# Nanobody substitutions against a Microvirga DUF465 protein

The target was a DUF465 domain-containing protein from Microvirga.

Target sequence: MDDTEFHNDKPPGDLKSAQMYSPNTKPLLQSLLSTLADIDFEYEQAKDKISKSSPDLNLKIRVLEKLKAQHQERRTPYIQQLAILQERMISPR

Starting nanobody: QLQLVESGGGLVQAGGSMRLSCAASRNVIIAVAGWHRQAPGKQRELVAKILDENWYYADSVKGRFTISRDNTKNTVYLQMNSLKVEDTAVYYCAANNLQNLETYWGQGTQVTVSS

This is the structural model for those sequences.
């Protein structure tokens, strides 16, 4: 089930929550941050499954190392996009 | 280094309420924050997450749990109402630090709902 994305662009009735960060976080920035967080949450779930799945410690270590490498690869395009977006935000016009 | 500290857990009767808190160890800008839980023998699952004015709740807690944040205290909350025995779990907070884009996890707080 991949449906952990934020639902509804307008949350019910709590405008004060909308102002906890710098005002006006851009929709693109929000989407990238949400996706990155989901990737990290899925990684924790995957680590938990592997930790519970095998008594073979050597196999477990190898699989966890591969999972870590795959996780870093999965994050990379989002980190690159966020770095570009952050650079535009701090550059004066 | 950012550390997250959960508090507010404990023992509560079914039908009762409890509020969990998660405080960041220093003044940082938290992007996405969330609460997860892990019941004995189960996988860790997302309960709720919040980013600015956007939110998500797992189906099992909709209408009963509310995630919120207090910008002045750099703290994230989970208000849990109408608690059920099935809600018994260790609850973990998670937060993504906007500055380095890493996700941090607290050590967890036990919530036990007795019938």
């Amino acid at each position: 089930m991949d449906d952990t994305e934020f639902h509804n662009d307008k949350p019910p009735g709590d405008l004060k929550s909308a102002q906890m960060y710098s005002p006006n976080t851009k929709p693109l920035l929000q989407s990238l941050l949400s996706t990155l967080a989901d990737i990290d949450f899925e990684y924790e779930q995957a680590k938990d499954k592997i930790s519970k799945s095998s008594p073979d410690l050597n196999l477990k270590i190898r699989v966890l190392e591969k999972l870590k490498a795959q996780h870093q690869e999965r994050r990379t395009p989002y980190i690159q996009q966020l770095a570009i977006l952050q650079e535009r935000m701090i550059s004066p016009r | 280094q950012l550390q997250l500290v959960e508090s507010g857990g404990g023992l509560v009767q079914a039908g009762g309420s409890m509020r969990l808190s998660c405080a960041a160890s220093r003044n940082v800008i938290i992007a996405v924050a969330g609460w997860h839980r892990q019941a004995p023998g189960k996988q860790r699952e997302l309960v709720a997450k919040i980013l600015d004015e956007n939110w998500y709740y797992a189906d099992s807690v909709k209408g009963r749990f509310t995630i919120s944040r207090d910008n002045t205290k750099n703290t994230v909350y989970l208000q849990m109402n109408s608690l059920k025995v099935e809600d018994t779990a260790v609850y973990y907070c998670a937060a993504n630090n906007l500055q380095n884009l890493e996700t941090y996890w607290g050590q967890g707080t036990q919530v036990t709902v007795s019938s």

None of these binders was made or assayed, so every structure and binding effect here is a prediction.

## CDR1 and the base of CDR3

The first mutant carried Ile30→Thr on the binder (numbered sequentially along the chain), and its predicted affinity decreased relative to the starting design. Ile30, in CDR1, had no consistent contact with the target, and the mutant could not be placed reliably, so contacts did not explain the loss. The starting design remained the reference, meaning the best design so far, on which each mutant was built.

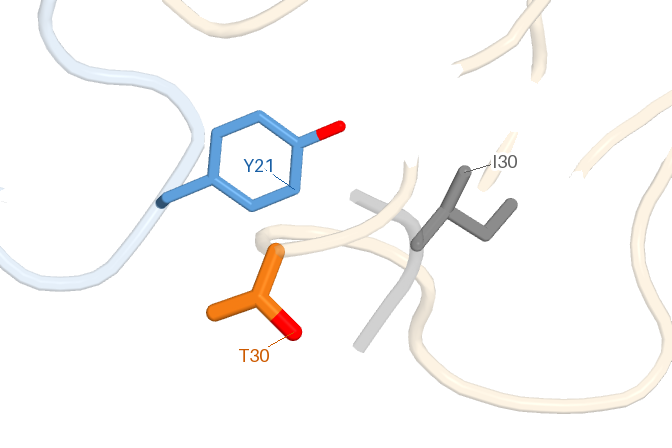
Ile30→Thr near target Tyr21, with the mutant laid onto the reference pose, the old side chain gray, the new one orange and the target blue. Only one of the repeated predictions is pictured each time, with dashes for its possible hydrogen bonds; the discussion ignores those that don't recur across predictions.

The Thr103→His mutant was predicted to bind the target worse. In CDR3, Thr103 had hydrogen-bonded to target Asp40 and rested against both Asp40 and Phe41. The histidine version gave no dependable binding geometry, perhaps because an imidazole ring was too bulky for a spot suited to a short hydroxyl side chain.

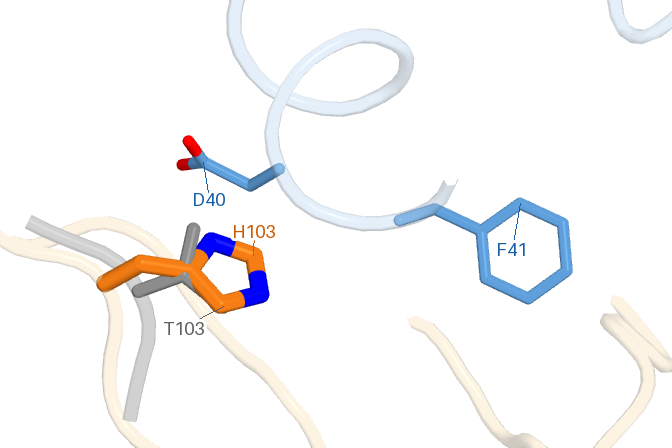
Thr103→His beside target Asp40 and Phe41.

## In and around CDR2

Introducing Ala31→Gly + Asp52→Thr + Glu53→Arg gave much looser predicted binding. Ala31 in CDR1 had touched target Leu33, while in CDR2 Asp52 had hydrogen-bonded to target Gln30 and Glu53 had only grazed target Pro11 and Gln30. The mutant's placement was uncertain. Losing a methyl group, changing a hydrogen-bond partner and reversing a charge could each have contributed.

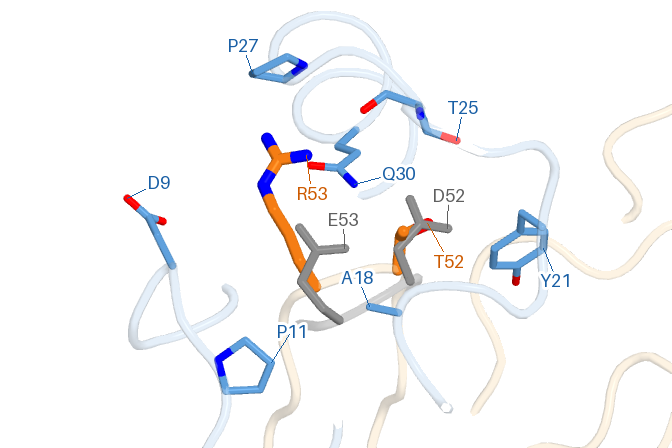
Asp52→Thr and Glu53→Arg laid onto the reference pose, near target Pro11, Tyr21 and Gln30.

Grafting Ile50→Tyr onto the reference loosened its modelled grip on the target. Ile50 belonged to CDR2 but made no lasting target contact, and no trustworthy complex emerged with tyrosine. The large ring may have disturbed the loop itself, though the contacts could not show that.

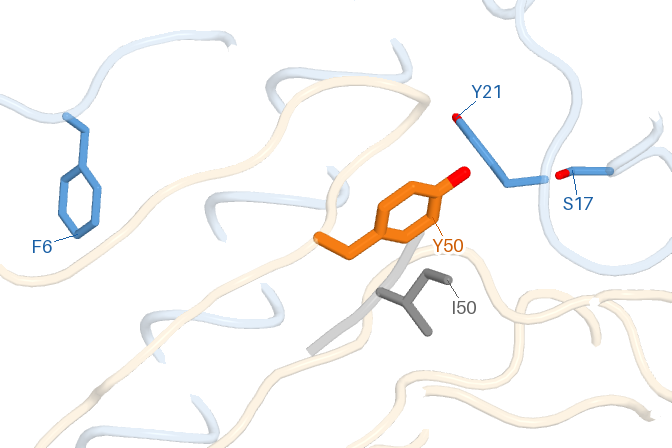
Ile50→Tyr with target Phe6, Ser17 and Tyr21.

With Ala31→Thr + Ile50→Met + Glu53→Met on the binder, computed affinity fell below that of the reference. Among the replaced residues, only Ala31 had held a steady contact, with target Leu33. Threonine added bulk and polarity there, but without a reliable model of the mutant I could not separate that from the effect of either methionine.

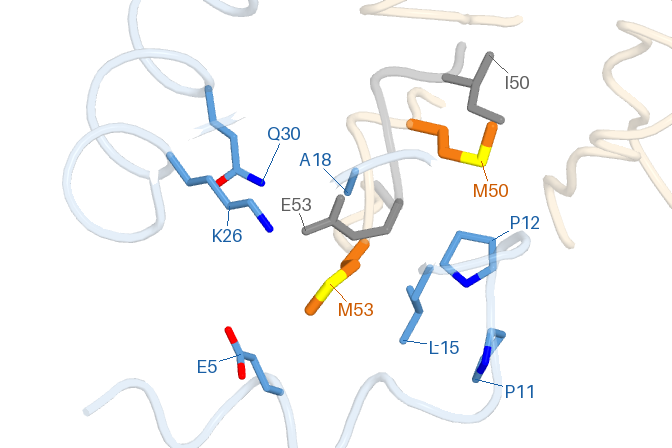
Ile50→Met and Glu53→Met near target Pro11, Leu15, Lys26 and Gln30.

The Ile50→Val mutant was expected to bind worse, and its position on the target was unresolved. Valine is just one carbon smaller than isoleucine, and there had been no steady target contact to lose. Since both a larger and a smaller side chain fell short, Ile50 may have provided a particular fit within the nanobody that supported CDR2.

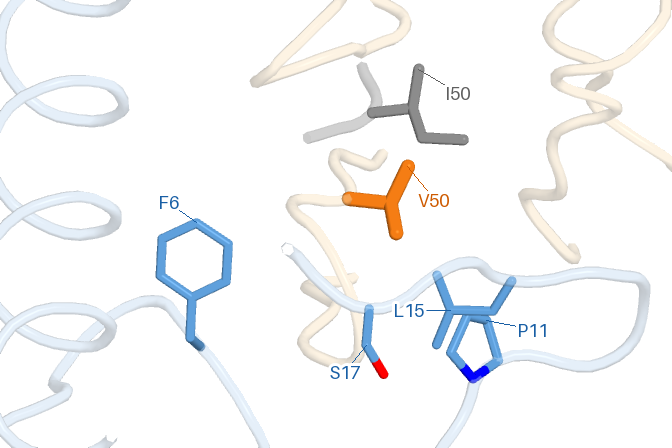
Ile50→Val with target Phe6, Pro11, Leu15 and Ser17.

Introducing Leu51→Ile + Asp52→Leu + Glu53→Asp gave tighter predicted binding, and this mutant became the reference. Ile51 kept leucine's contacts with target Gln30 and Leu33 and added Ser34. Leu52 traded the hydrogen bond to target Gln30 for packing against Leu29, Gln30 and Leu33. Asp53 formed a salt bridge with target Lys26, where the longer glutamate had hardly engaged anything.

The binder also shifted: its Arg44 reached target Phe41, while its Ala31 left target Leu33 and its Val32 left target Ala37. Both nonpolar burial and charge pairing were plausible benefits, but no single substitution could take the credit.

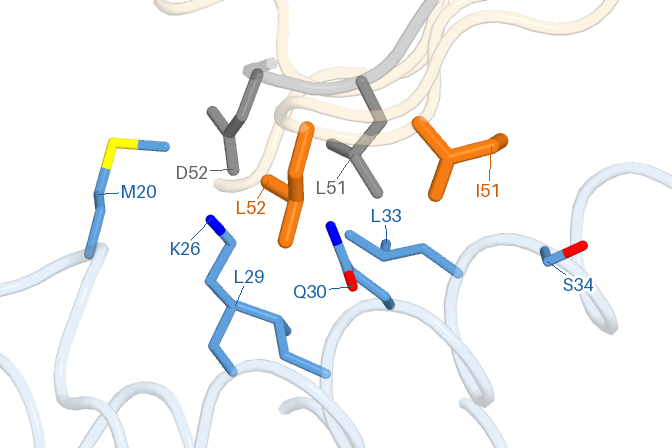
Leu51→Ile and Asp52→Leu near target Leu29, Gln30, Leu33 and Ser34, with the old binder laid onto the new pose.

Putting Ile51→Leu into this reference greatly weakened its predicted grip. Ile51 had lain against target Gln30, Leu33 and Ser34, whereas the leucine mutant had no convincing placement. The side chains are isomers, so branching probably mattered in this setting, possibly through the fit beside binder Leu52. Isoleucine stayed.

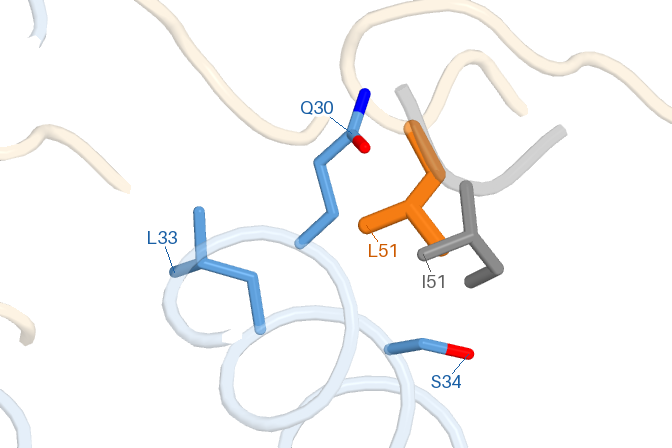
Ile51→Leu against target Gln30, Leu33 and Ser34.

## The loops around the target's Leu33 helix

With Ile29→Val on the binder, predicted affinity roughly matched the reference. Ile29 in CDR1 had touched target Met20, and the shorter valine kept no regular contact, which suggested that this interaction contributed little. The substitution was not carried forward.

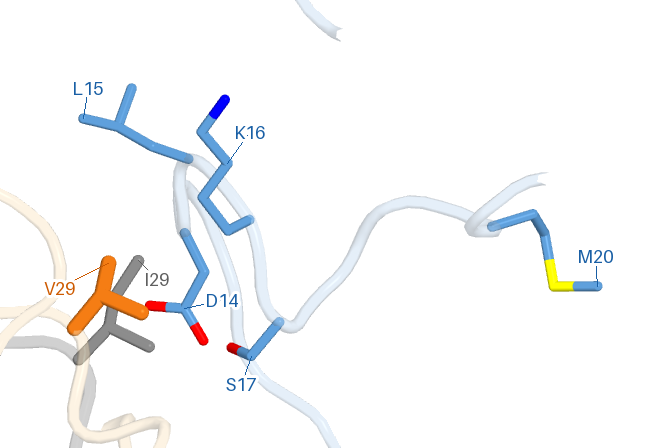
Ile29→Val near target Leu15, Ser17 and Met20.

The Asn96→Leu mutant was predicted to bind better and became the reference. Asn96 in CDR3 had only brushed target Leu36, but leucine packed against it. Binder Ala31 and Val32 also regained their contacts with target Leu33 and Ala37, respectively. This face of the helix is nonpolar, so it probably suited a hydrocarbon side chain better than a similarly sized amide, which is costly to bury without hydrogen-bond partners.

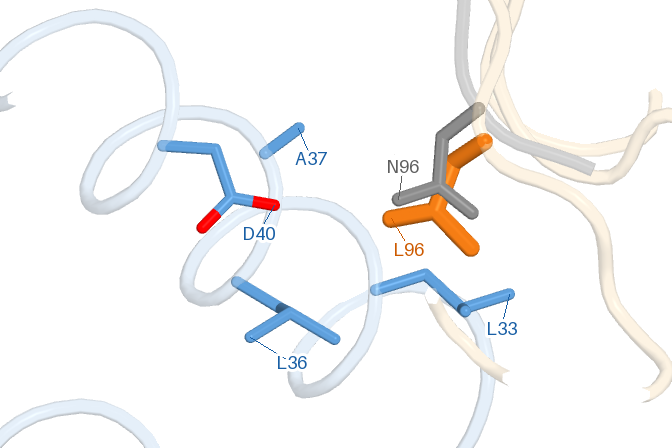
Asn96→Leu facing target Leu33, Leu36, Ala37 and Asp40.

Introducing Leu52→Asp tightened the modelled binding, and it was carried forward. Leu52 had by then been lying against target Tyr21, Leu29, Gln30 and Leu33. Aspartate instead made a salt bridge to target Lys26 and a hydrogen bond to Gln30.

As the pose moved, binder Lys49 gained a hydrogen bond to target Ser34, and both it and binder Leu46 met target Phe41. Binder Arg44 lost that ring, and Asp53 gave up its own bridge to target Lys26. A carboxylate apparently suited this polar edge better than leucine did, although the repositioning may have supplied part of the gain.

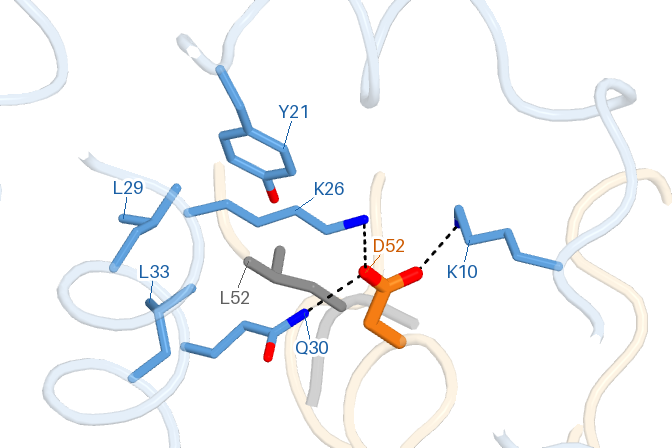
Leu52→Asp among target Tyr21, Lys26, Leu29, Gln30 and Leu33.

Grafting Val28→Ile onto the reference left its predicted grip about unchanged. Neither side chain at this CDR1 position engaged the target consistently, so the extra carbon presumably had nothing to bury itself against. Valine was retained.

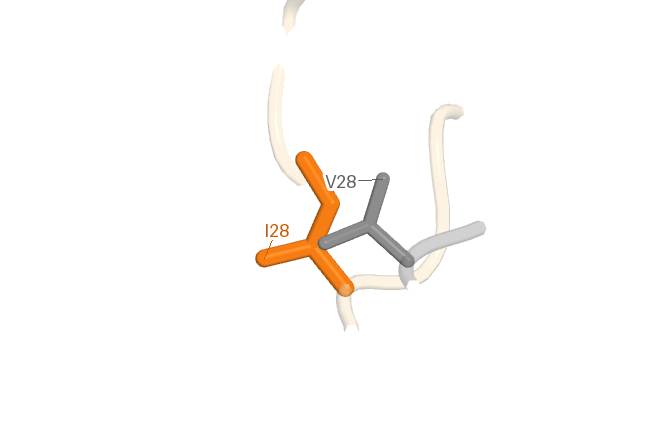
Val28→Ile, with no target residue near enough to be drawn.

With Val32→Ile on the binder, computed affinity dropped far below the reference. Val32 in CDR1 had sat on target Leu33 and Ala37, and isoleucine kept both while also reaching Ser34. However, the pose shifted: binder Ile51 lost target Ser34 and binder Lys49 lost target Phe41, although binder Leu98 picked up target Gln86. My reading was that valine already filled the space, and a larger residue pushed its neighbours out of position.

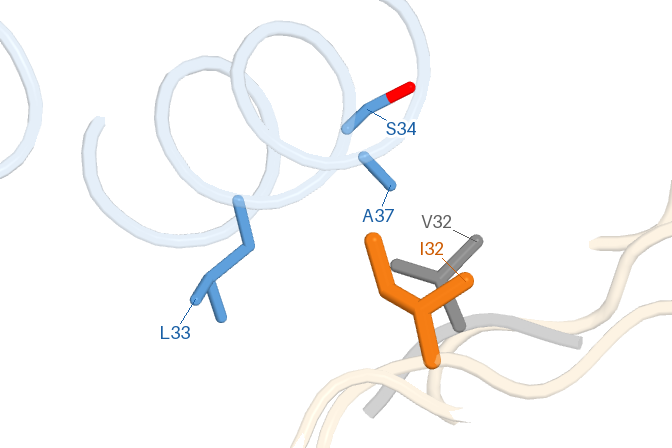
Val32→Ile against target Leu33, Ser34 and Ala37.

The Ile51→Leu mutant of the current reference was predicted to bind better, and it became the new reference. Leucine touched target Gln30, Leu33 and Ser34 just as isoleucine had, and binder Asp52 lost its salt bridge to target Lys26, so the contacts did not explain the gain.

The same substitution had been strongly unfavorable when the binder carried Leu52 and Asn96. It now carried Asp52 and Leu96, and either or both could have changed which isomer fitted.

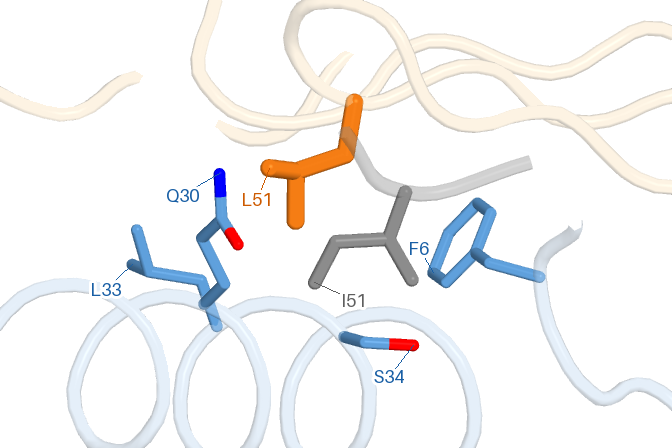
Ile51→Leu with target Phe6, Gln30, Leu33 and Ser34.

## The target's N-terminal loop and Asp38 region

Introducing Asn54→Phe gave much looser predicted binding. Asn54 in CDR2 had rested on target Phe6 and hydrogen-bonded to Asn8, both in the N-terminal loop. Phenylalanine, whose side chain cannot make that bond, found no stable partner. The binder moved, breaking the salt bridges from its Arg44 to target Glu44 and from its Glu102 to target Arg75. The small amide may therefore have helped to position the whole interface.

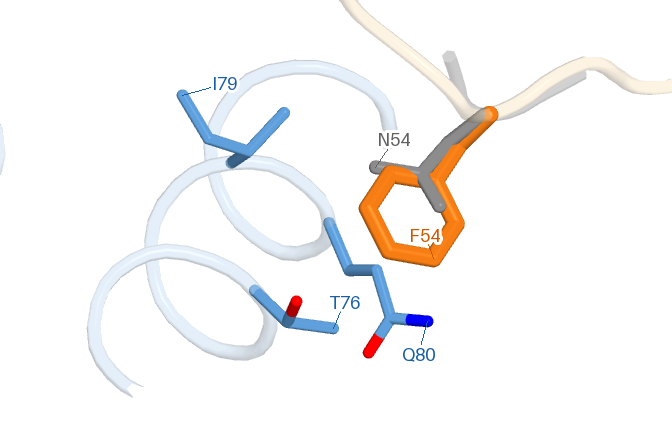
Asn54→Phe with target Thr76, Ile79 and Gln80, the old binder laid onto the new pose.

Grafting Lys49→Ala + Tyr56→Ala + Leu96→Ile onto the reference sharply loosened its modelled grip. Lys49 in CDR2 had formed a salt bridge with target Asp38, hydrogen-bonded to Ser34 and leaned on Phe41. Binder Tyr56 had only skimmed target Asp3, while binder Leu96 had covered target Leu33, Leu36 and Ala37. No reliable complex was obtained. Truncating the lysine and rebranching the leucine were both plausible causes, but this mutant could not distinguish them.

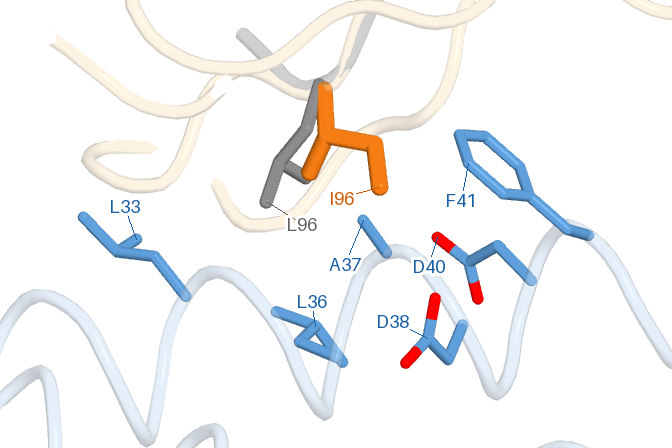
Leu96→Ile laid onto the reference pose, near target Leu33, Leu36, Ala37 and Phe41.

With Lys49→Ile alone on the binder, predicted affinity decreased steeply relative to the reference, and the binding geometry became uncertain. Isoleucine offered nonpolar surface but could replace neither the salt bridge to target Asp38 nor the hydrogen bond to Ser34. This position seemed to need lysine's long chain and charged tip, whose loss could also have accounted for much of the preceding result.

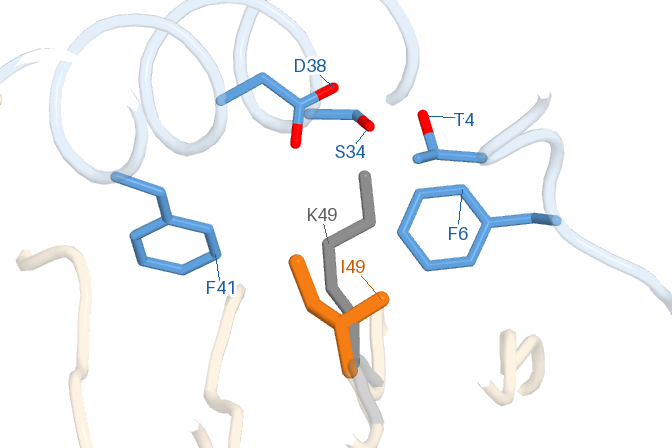
Lys49→Ile laid onto the reference pose, near target Ser34, Asp38 and Phe41.

## The interface as a whole

The best design overall was the reference established by the second Ile51→Leu mutant: QLQLVESGGGLVQAGGSMRLSCAASRNVIIAVAGWHRQAPGKQRELVAKILDDNWYYADSVKGRFTISRDNTKNTVYLQMNSLKVEDTAVYYCAALNLQNLETYWGQGTQVTVSS

It was predicted to bind far better than the start, with a confidently modelled interface. Because binder positions 51 and 52 had returned to their original residues, the net change was only Glu53→Asp + Asn96→Leu. Leu96 had helped as a single substitution. Asp53, which ended up against target Lys10, was never tried alone.

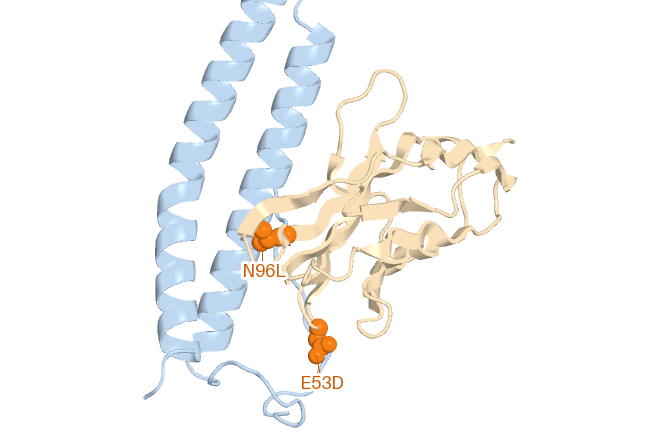
The whole final complex, with the target pale blue, the binder pale orange and the side chains that differ from the start as orange spheres.

The predictions favored closely fitted nonpolar side chains over target Leu33, Leu36 and Ala37, supplied by binder Ala31, Val32, Leu51, Leu96 and Leu98. Binder Leu101 extended this patch to target Ile79 and Leu82. Further along the helix, binder His36, Leu46, Ala94 and Trp105 surrounded target Phe41.

Around that core, the models favored matched polar partners: lysine at binder position 49 for target Asp38 and Ser34, aspartate at 52 for target Gln30, asparagine at 54 for target Asn8, and threonine at 103 for target Asp40. Binder Arg44 and Glu102 paired with target Glu44 and Arg75, though neither was varied.

The predictions argued against enlarging binder Val32, removing the charge of Lys49, putting rings at 54 or 103, and replacing Ile30 or Ile50 merely because they lacked steady contacts. Conservative swaps at 28 and 29 made little difference. At 51 the preferred isomer depended on the rest of the binder, so that choice is worth rechecking whenever other interface residues change.